# Designing a minibinder against a Bacillota Rrf2 family regulator

The starting design is a helical minibinder of 70 residues, modelled with its second and fifth helices against an Rrf2 family transcriptional regulator from Bacillota.

Target sequence: MKISTKGRYGLRALLDLAVHSRGEHVPLSNIAERQNISENYLEQVFSALRKAGIINSVKGAQGGYVLADRAAEIKVGTILRVLEGDLSVANEELPQEGGVSIQECIQVKVWDQMTERINELVDSLTLEDLVHEYNVMSGHSGIMYYI

Starting binder sequence: DDDFYAQFANNKNLLLDIKVVADELGEDAEEVARAYKSKSRDELEARFRQNGLDEADIQFALSVYDKYFQ

Predicted complex (target, then binder):
Amino acid sequence: MKISTKGRYGLRALLDLAVHSRGEHVPLSNIAERQNISENYLEQVFSALRKAGIINSVKGAQGGYVLADRAAEIKVGTILRVLEGDLSVANEELPQEGGVSIQECIQVKVWDQMTERINELVDSLTLEDLVHEYNVMSGHSGIMYYI
Amino acid sequence: DDDFYAQFANNKNLLLDIKVVADELGEDAEEVARAYKSKSRDELEARFRQNGLDEADIQFALSVYDKYFQ
């Protein structure tokens, strides 16, 4: 399984939003500039996230985006399913007739198990977990900025 | 060819748009830029569908053509 450009860029941009929000709106242009991602592309990606209720937009001179909920309430798996759809390793059409095929055995014992583990992992992580890990890795742990 | 690519490097927005499409295709940005310059819109759309891009990705990639190459 390969995570698409939309999934990878969308998660990066959403984490950037979470890190820089501080409870205030973040302009899309600032996210695009920091992440070196096409602003036009991020408009499409953030439109999908907004329709799914993950972020809210605000128009005007003070416009931008905020998370629609606390980062602790937003699972990584929820974000990825909005951006990728179903998170599965392999889906092949199985025979509809006869007994258990070799292809079906591999589907059940290998591909479905891998899919289950992937979903368990991403549903065990929240956006807040990622913000925390980023702060630890960058040396910003324990510093809080409130305006 | 290098002069061609240098033109896109002097337009950051176009370069970034092309990089998205290149990443979606698993191709070099220069190759994608060359395809935009040399192919019709219909040929590009067929290529994007053949490479398995979803409709939203195809629409983004075609919008790059419409904005910069038509």
């Amino acid at each position: 399984m390969k995570i698409s450009t939309k999934g990878r860029y969308g998660l990066r941009a959403l984490l950037d939003l979470a890190v820089h929000s501080r409870g205030e709106h973040v302009p899309l242009s600032n996210i695009a500039e920091r992440q070196n991602i096409s602003e036009n592309y991020l408009e499409q990606v953030f439109s999908a996230l907004r329709k799914a209720g993950i972020i809210n937009s605000v128009k005007g001179a003070q416009g931008g985006y905020v998370l629609a909920d606390r980062a602790a309430e937003i699972k990584v798996g929820t974000i990825l399913r909005v951006l990728e759809g179903d998170l599965s390793v392999a889906n092949e059409e199985l025979p509809q007739e006869g007994g258990v095929s070799i292809q079906e055995c591999i589907q059940v014992k290998v591909w479905d198990q891998m899919t289950e583990r992937i979903n368990e992992l991403v549903d065990s992580l929240t956006l807040e977990d990622l913000v925390h890990e980023y702060n630890v890795m960058s040396g910003h742990s324990g510093i809080m900025y409130y305006i | 060819d290098d002069d061609f690519y240098a033109q896109f490097a002097n337009n950051k927005n176009l370069l970034l748009d092309i990089k998205v499409v290149a990443d979606e295709l698993g191709e070099d940005a220069e190759e994608v830029a060359r395809a935009y310059k040399s192919k019709s819109r219909d040929e590009l759309e067929a290529r994007f569908r053949q490479n398995g891009l979803d409709e939203a990705d195809i629409q983004f990639a075609l919008s790059v053509y419409d904005k910069y190459f038509q």

On binder helix 2, L16 rests against target N36 and S38, D17 hydrogen-bonds to target S38 and N40, and V20 meets target Y9 and Y41. Further along, binder D23 hydrogen-bonds to target T5 and forms a salt bridge with target R8, while binder E24 leans on T5. From helix 5, binder F60 lies against target N40 and Y41.

All structures and effects on binding described here come from computation, with no experimental measurement behind them. Each variant is made from the current lead, the best design so far, and ranked against it. Substitutions always refer to the binder.

## 1. A9→L + A56→E

A9 sits in a loop with no stable target contact, and A56, on helix 5, only grazes target Q44. The pair ranks higher than the starting design and becomes the current lead. L9 still makes no stable contact, whereas E56 forms a salt bridge with target K6. That charge pairing is the likelier source of the gain, although neither substitution is tested alone.

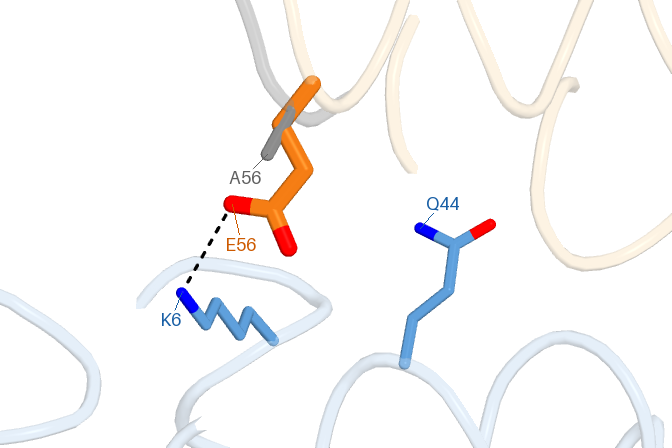
A56→E with target K6 and Q44, showing the old side chain in gray, the new one in orange and target residues in blue. These views use one predicted model apiece and draw its polar contacts as dashes; a bond that most other predictions lack is treated as absent in the text.

## 2. E56→K

This substitution reverses the charge of the glutamate paired with target K6. The variant ranks far lower, so E56 stays. No reliable binding pose emerges, but a lysine cannot keep the salt bridge and would plausibly repel K6.

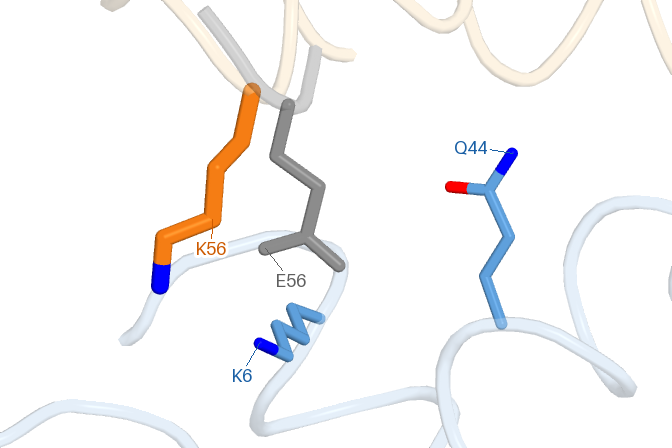
E56→K beside target K6 and Q44.

## 3. F60→S

In the current lead, the F60 ring on helix 5 touches target N40, Y41 and Q44. With serine there, the design ranks far lower. The binder can no longer be placed with confidence, probably because a small polar side chain cannot replace the ring's broad packing surface.

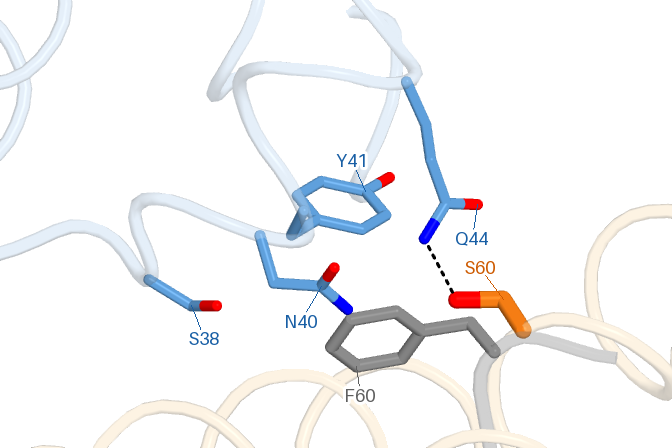
F60→S with target S38, N40, Y41 and Q44.

## 4. E24→M

Methionine replaces the helix 2 glutamate that leans on target T5. The result ranks far higher and takes over as the current lead. M24 lies against both T5 and Y41 of the target and has a backbone hydrogen bond to T5. A flexible, nonpolar side chain seems to suit the threonine methyl and tyrosine ring better than a carboxylate with no salt bridge to the target.

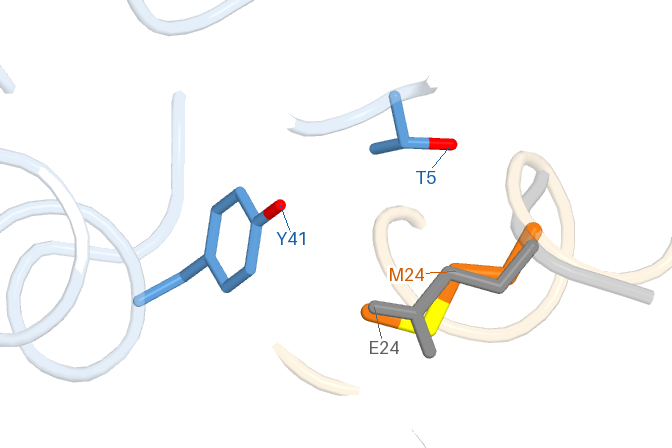
E24→M next to target T5 and Y41.

## 5. F8→Y

Tyrosine adds a hydroxyl to F8, a helix 1 residue with no lasting target contact. The ranking is about the same, and the lead keeps F8. Y8 does not engage the target either, which probably explains the indifference.

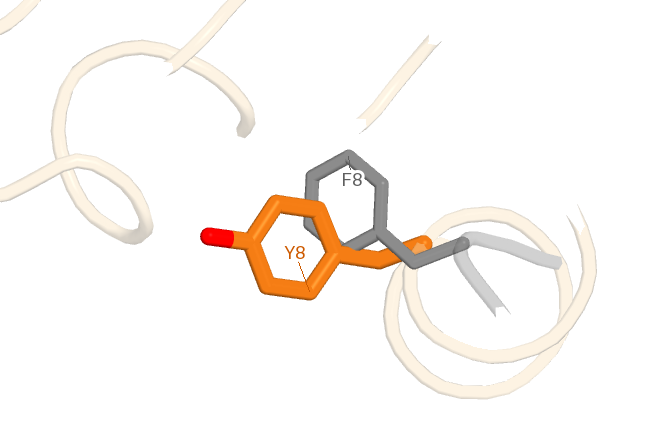
F8→Y, with no target residue near enough to draw.

## 6. V64→I

V64 lies on helix 5 without consistently touching the target, and isoleucine enlarges it by one carbon. This variant ranks about level with the current lead and is not kept. The added bulk finds no contact, so even a helix that binds in the model appears to have positions of little consequence.

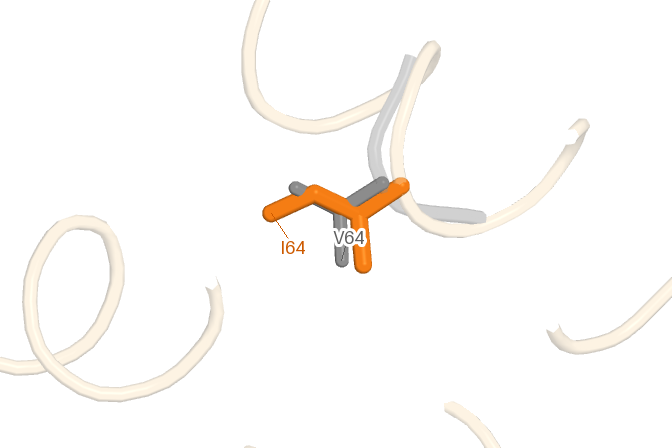
V64→I, with no target residue in drawing range.

## 7. E30→S

Serine removes a negative charge from helix 3, at a position with no regular partner on the target. The rank barely moves, and E30 remains. S30 also lacks a partner, suggesting that this charge matters little to the interface.

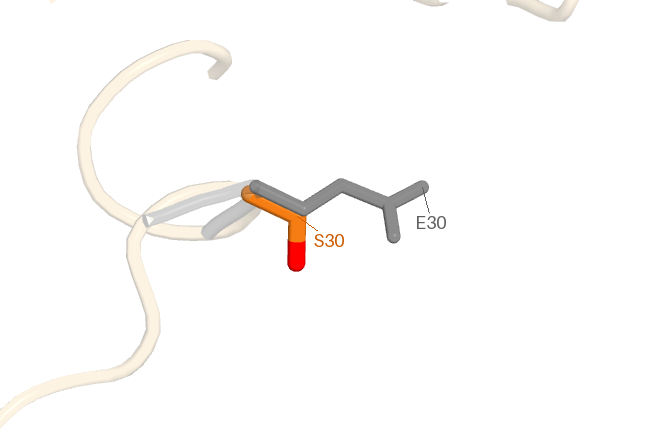
E30→S, too far from the target for any of its residues to appear.

## 8. F60→W

The phenylalanine against target N40, Y41 and Q44 becomes a larger aromatic residue. The variant ranks about the same, leaving F60 in the lead. W60 touches the same residues, and binder E56 gains a hydrogen bond to target Q44. The site seems to accommodate a bigger ring without rewarding it.

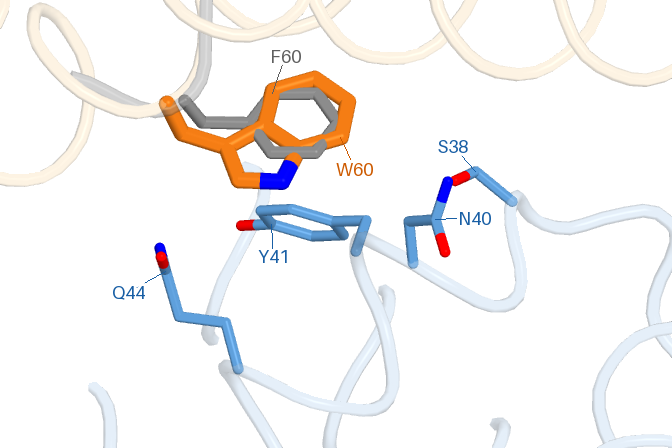
F60→W among target S38, N40, Y41 and Q44.

## 9. K37→D

K37, on helix 3, has no persistent target contact, and aspartate reverses its charge. The ranking is essentially unchanged, so the substitution is set aside. D37 makes no lasting contact either. Unlike the reversal at position 56, this one breaks no salt bridge to the target, which may be why it is tolerated.

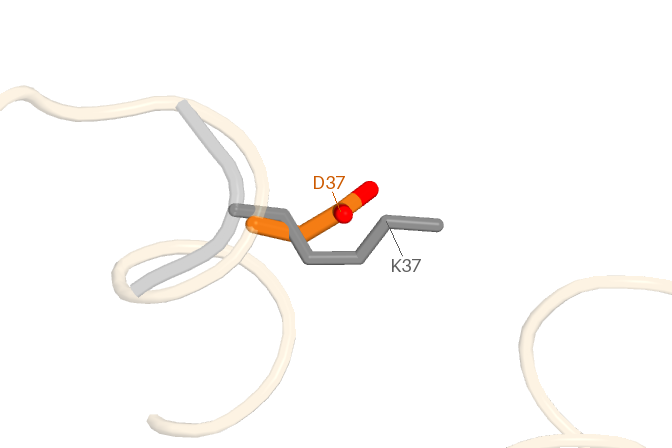
K37→D, with no target residue close enough to show.

## 10. F69→A

Alanine replaces a loop phenylalanine near the binder's C terminus that has no stable contact with the target. The design ranks higher and becomes the current lead.

A69 does not engage the target, but contacts appear elsewhere. Binder D54 forms a salt bridge with target K6, binder E56 gains a backbone hydrogen bond to target Q44, and binder D57 hydrogen-bonds to target Y41. Removing the ring may let helix 5 and the preceding loop settle differently, though the contacts do not show how.

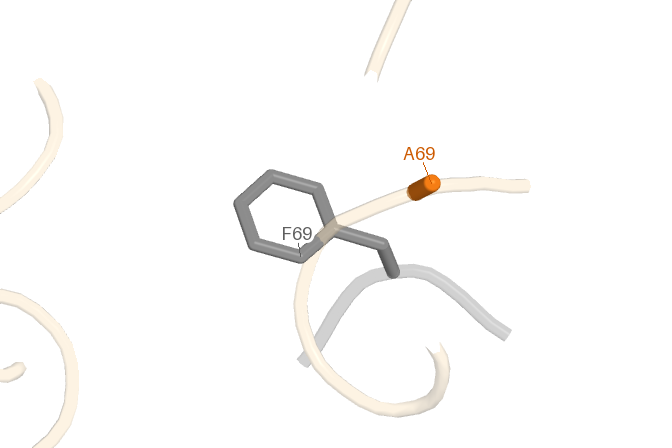
F69→A, with no target residue near enough to include.

## 11. F60→M

F60, which now touches target N40 and Y41, is exchanged for a flexible hydrophobic side chain. This ranks far lower than the current lead. M60 reaches only Y41, and hydrogen bonds disappear between binder D17 and target N40, binder E56 and target Q44, and binder D57 and target Y41. Together with the serine and tryptophan results, this suggests that the site needs a flat aromatic ring and that hydrophobicity alone is insufficient.

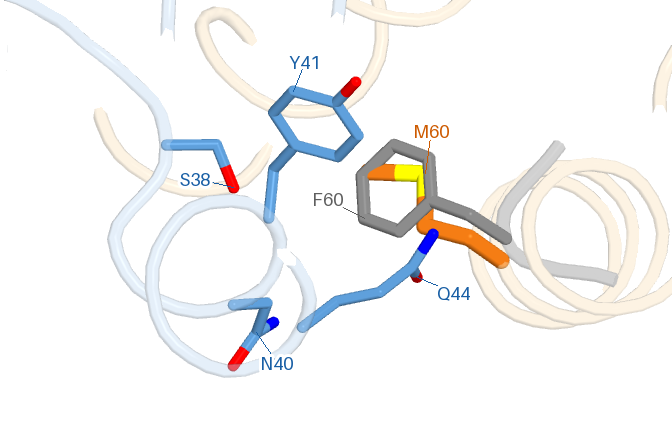
F60→M alongside target S38, N40, Y41 and Q44.

## 12. D23→R

On helix 2, D23 touches target T5 and Y9, hydrogen-bonds to T5 and forms a salt bridge with target R8. The arginine variant ranks far lower. R23 still touches T5 and Y9, but loses the hydrogen bond and brings a positive charge close to R8. The polar contacts gained in variant 10 also vanish. Repulsion in place of attraction probably disturbs the fit well beyond this position.

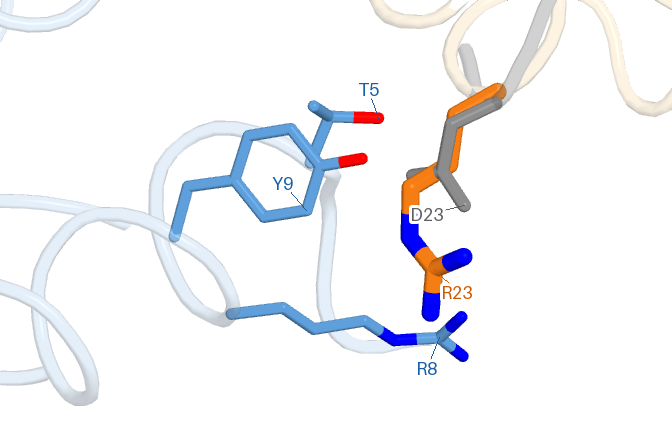
D23→R with target T5, R8 and Y9.

## 13. V20→S

V20 rests against target Y41 from helix 2, and serine makes it smaller and polar. The design ranks lower, so valine stays. S20 still touches Y41, and binder L16 gains contact with target I37, so lost partners do not explain the drop. Valine's methyl groups may simply cover the tyrosine ring better than a hydroxyl does.

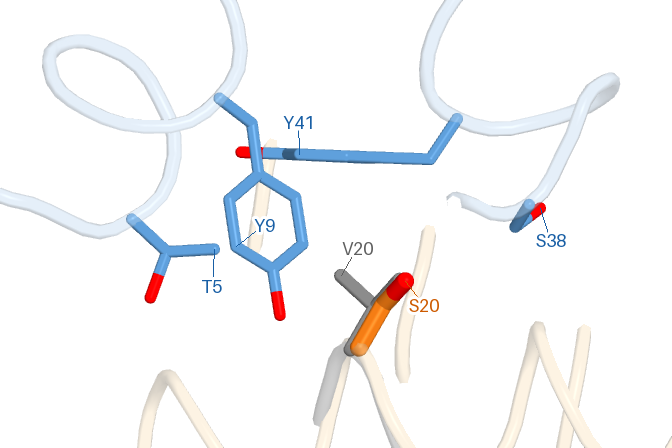
V20→S near target T5, Y9, S38 and Y41.

## 14. S38→A

The binder's own S38, on helix 3, has no sustained target contact, and alanine removes its hydroxyl. The variant ranks roughly even with the current lead and is not carried forward. A38 is likewise uninvolved, so the hydroxyl appears dispensable.

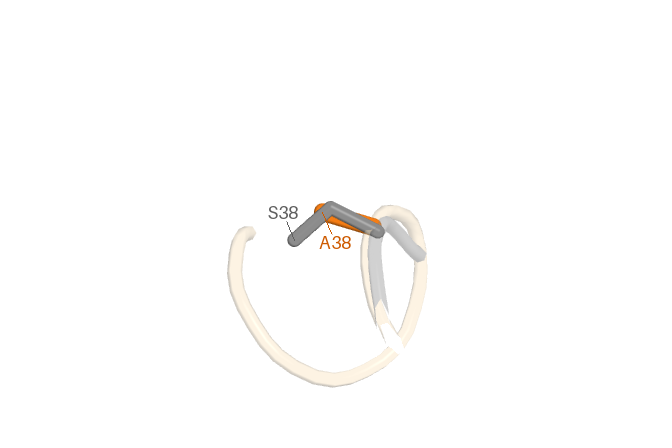
Binder S38→A, with no target residue within drawing distance.

## 15. L16→I + M24→A

Both positions are on helix 2. L16 lies against target loop residues N36 and S38, while M24 touches target T5 and Y41 and has a backbone hydrogen bond to T5. Together, the substitutions rank far lower.

I16 keeps only target S38, and A24 keeps only the backbone hydrogen bond. Binder D23 gains a hydrogen bond to target Y9 but loses its packing against T5. Thinner side-chain coverage along helix 2 is the likely cause, though the cost cannot be divided between the substitutions.

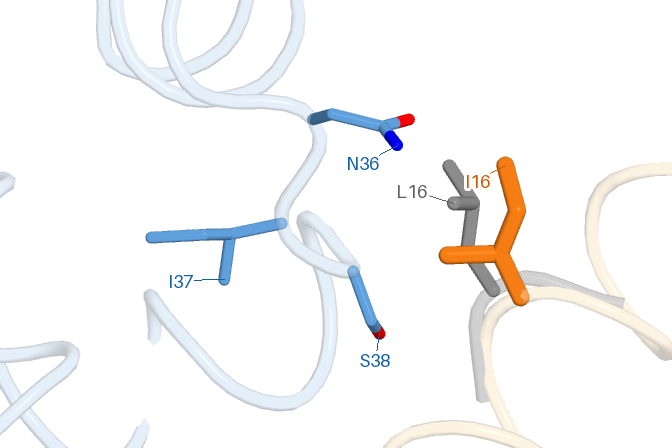
L16→I beside target N36, I37 and S38.

## 16. V20→Q + F60→M

V20 and F60 both touch target Y41, and F60 also meets target N40. Changing them to glutamine and methionine gives a variant that ranks far lower. Its pose is too uncertain for contacts to be assigned. F60→M is already very costly alone, so any further penalty from the longer, polar Q20 is unknown.

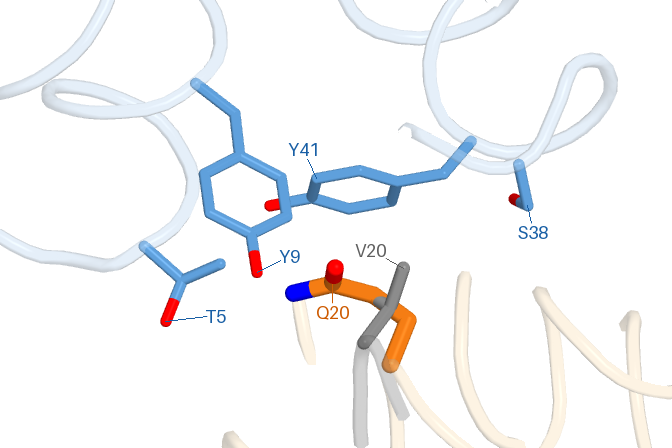
V20→Q with target T5, Y9, S38 and Y41.

## 17. V20→M + F60→P

The same neighbours of target Y41 now become methionine and proline. This combination also ranks far lower, and no dependable model of the complex results. Proline removes the aromatic ring and, lacking a backbone amide hydrogen, may distort helix 5. That could account for the drop, leaving the effect of M20 unresolved.

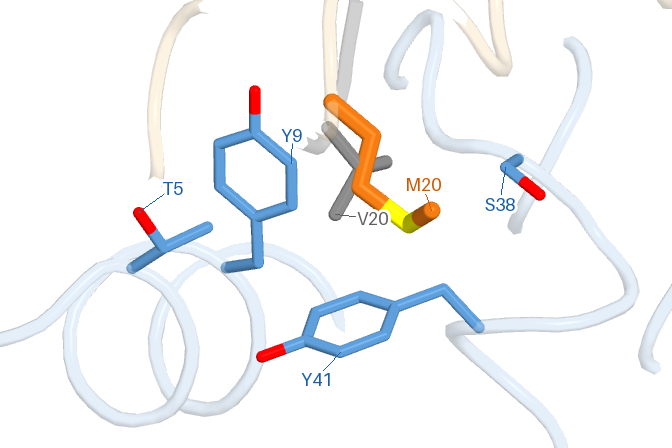
V20→M amid target T5, Y9, S38 and Y41.

## 18. D54→E

D54, in the loop before helix 5, forms a salt bridge with target K6, and glutamate carries the same charge on a longer side chain. The variant ranks lower, and the lead keeps D54. E54 has no stable target contact. Binder E56 loses its backbone hydrogen bond to target Q44, and binder D57 loses both its hydrogen bond and its packing with target Y41, although binder L16 picks up target I37. The exact placement of the charge seems to matter here.

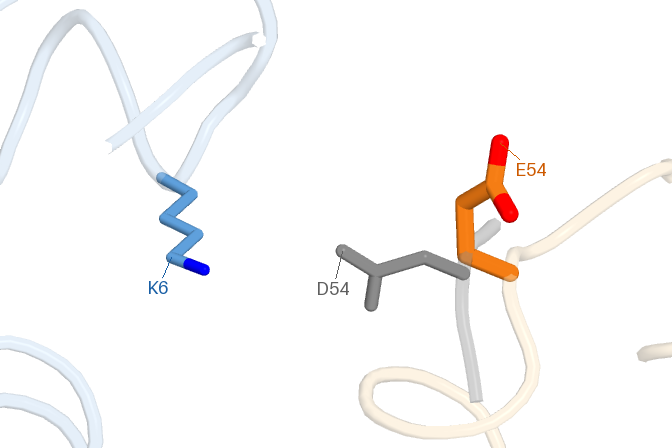
D54→E with target K6.

## The final design

The best design overall is variant 10, which carries A9→L + E24→M + A56→E + F69→A. It ranks far higher than the starting design, and its interface is predicted with confidence.

Final binder sequence: DDDFYAQFLNNKNLLLDIKVVADMLGEDAEEVARAYKSKSRDELEARFRQNGLDEEDIQFALSVYDKYAQ

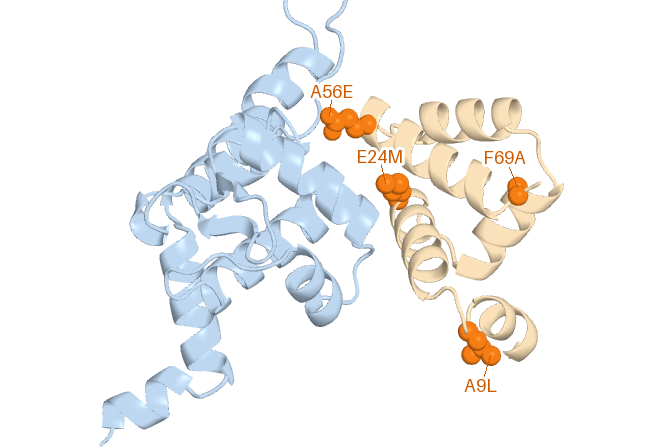
The whole final complex, with the target in pale blue, the binder in pale orange and side chains that differ from the start as orange spheres.

## What this target wants from a binder

The predictions favor nonpolar side chains gathered around target Y41. Binder position 60 does best with an aromatic ring, phenylalanine and tryptophan ranking about alike. Valine is preferred to serine at position 20, and methionine is strongly preferred to glutamate at position 24, where it spans target T5 and Y41. Binder L16 extends the packing to target N36 and S38, though its individual worth is untested.

Around this patch, the predictions favor acidic residues facing the target's positive charges: binder D23 for target R8, and binder D54 and E56 for target K6, with the shorter aspartate preferred at 54. Binder D17 and D57 add modelled hydrogen bonds to target S38, N40 and Y41, but neither position is varied.

The computed rankings argue against positive charge at binder positions 23 and 56, a nonaromatic residue at 60, and trimming M24 while also altering L16. Single substitutions at positions without target contacts mostly change little. The exception, F69→A, suggests that such a position can still improve predicted binding by changing how other residues meet the target.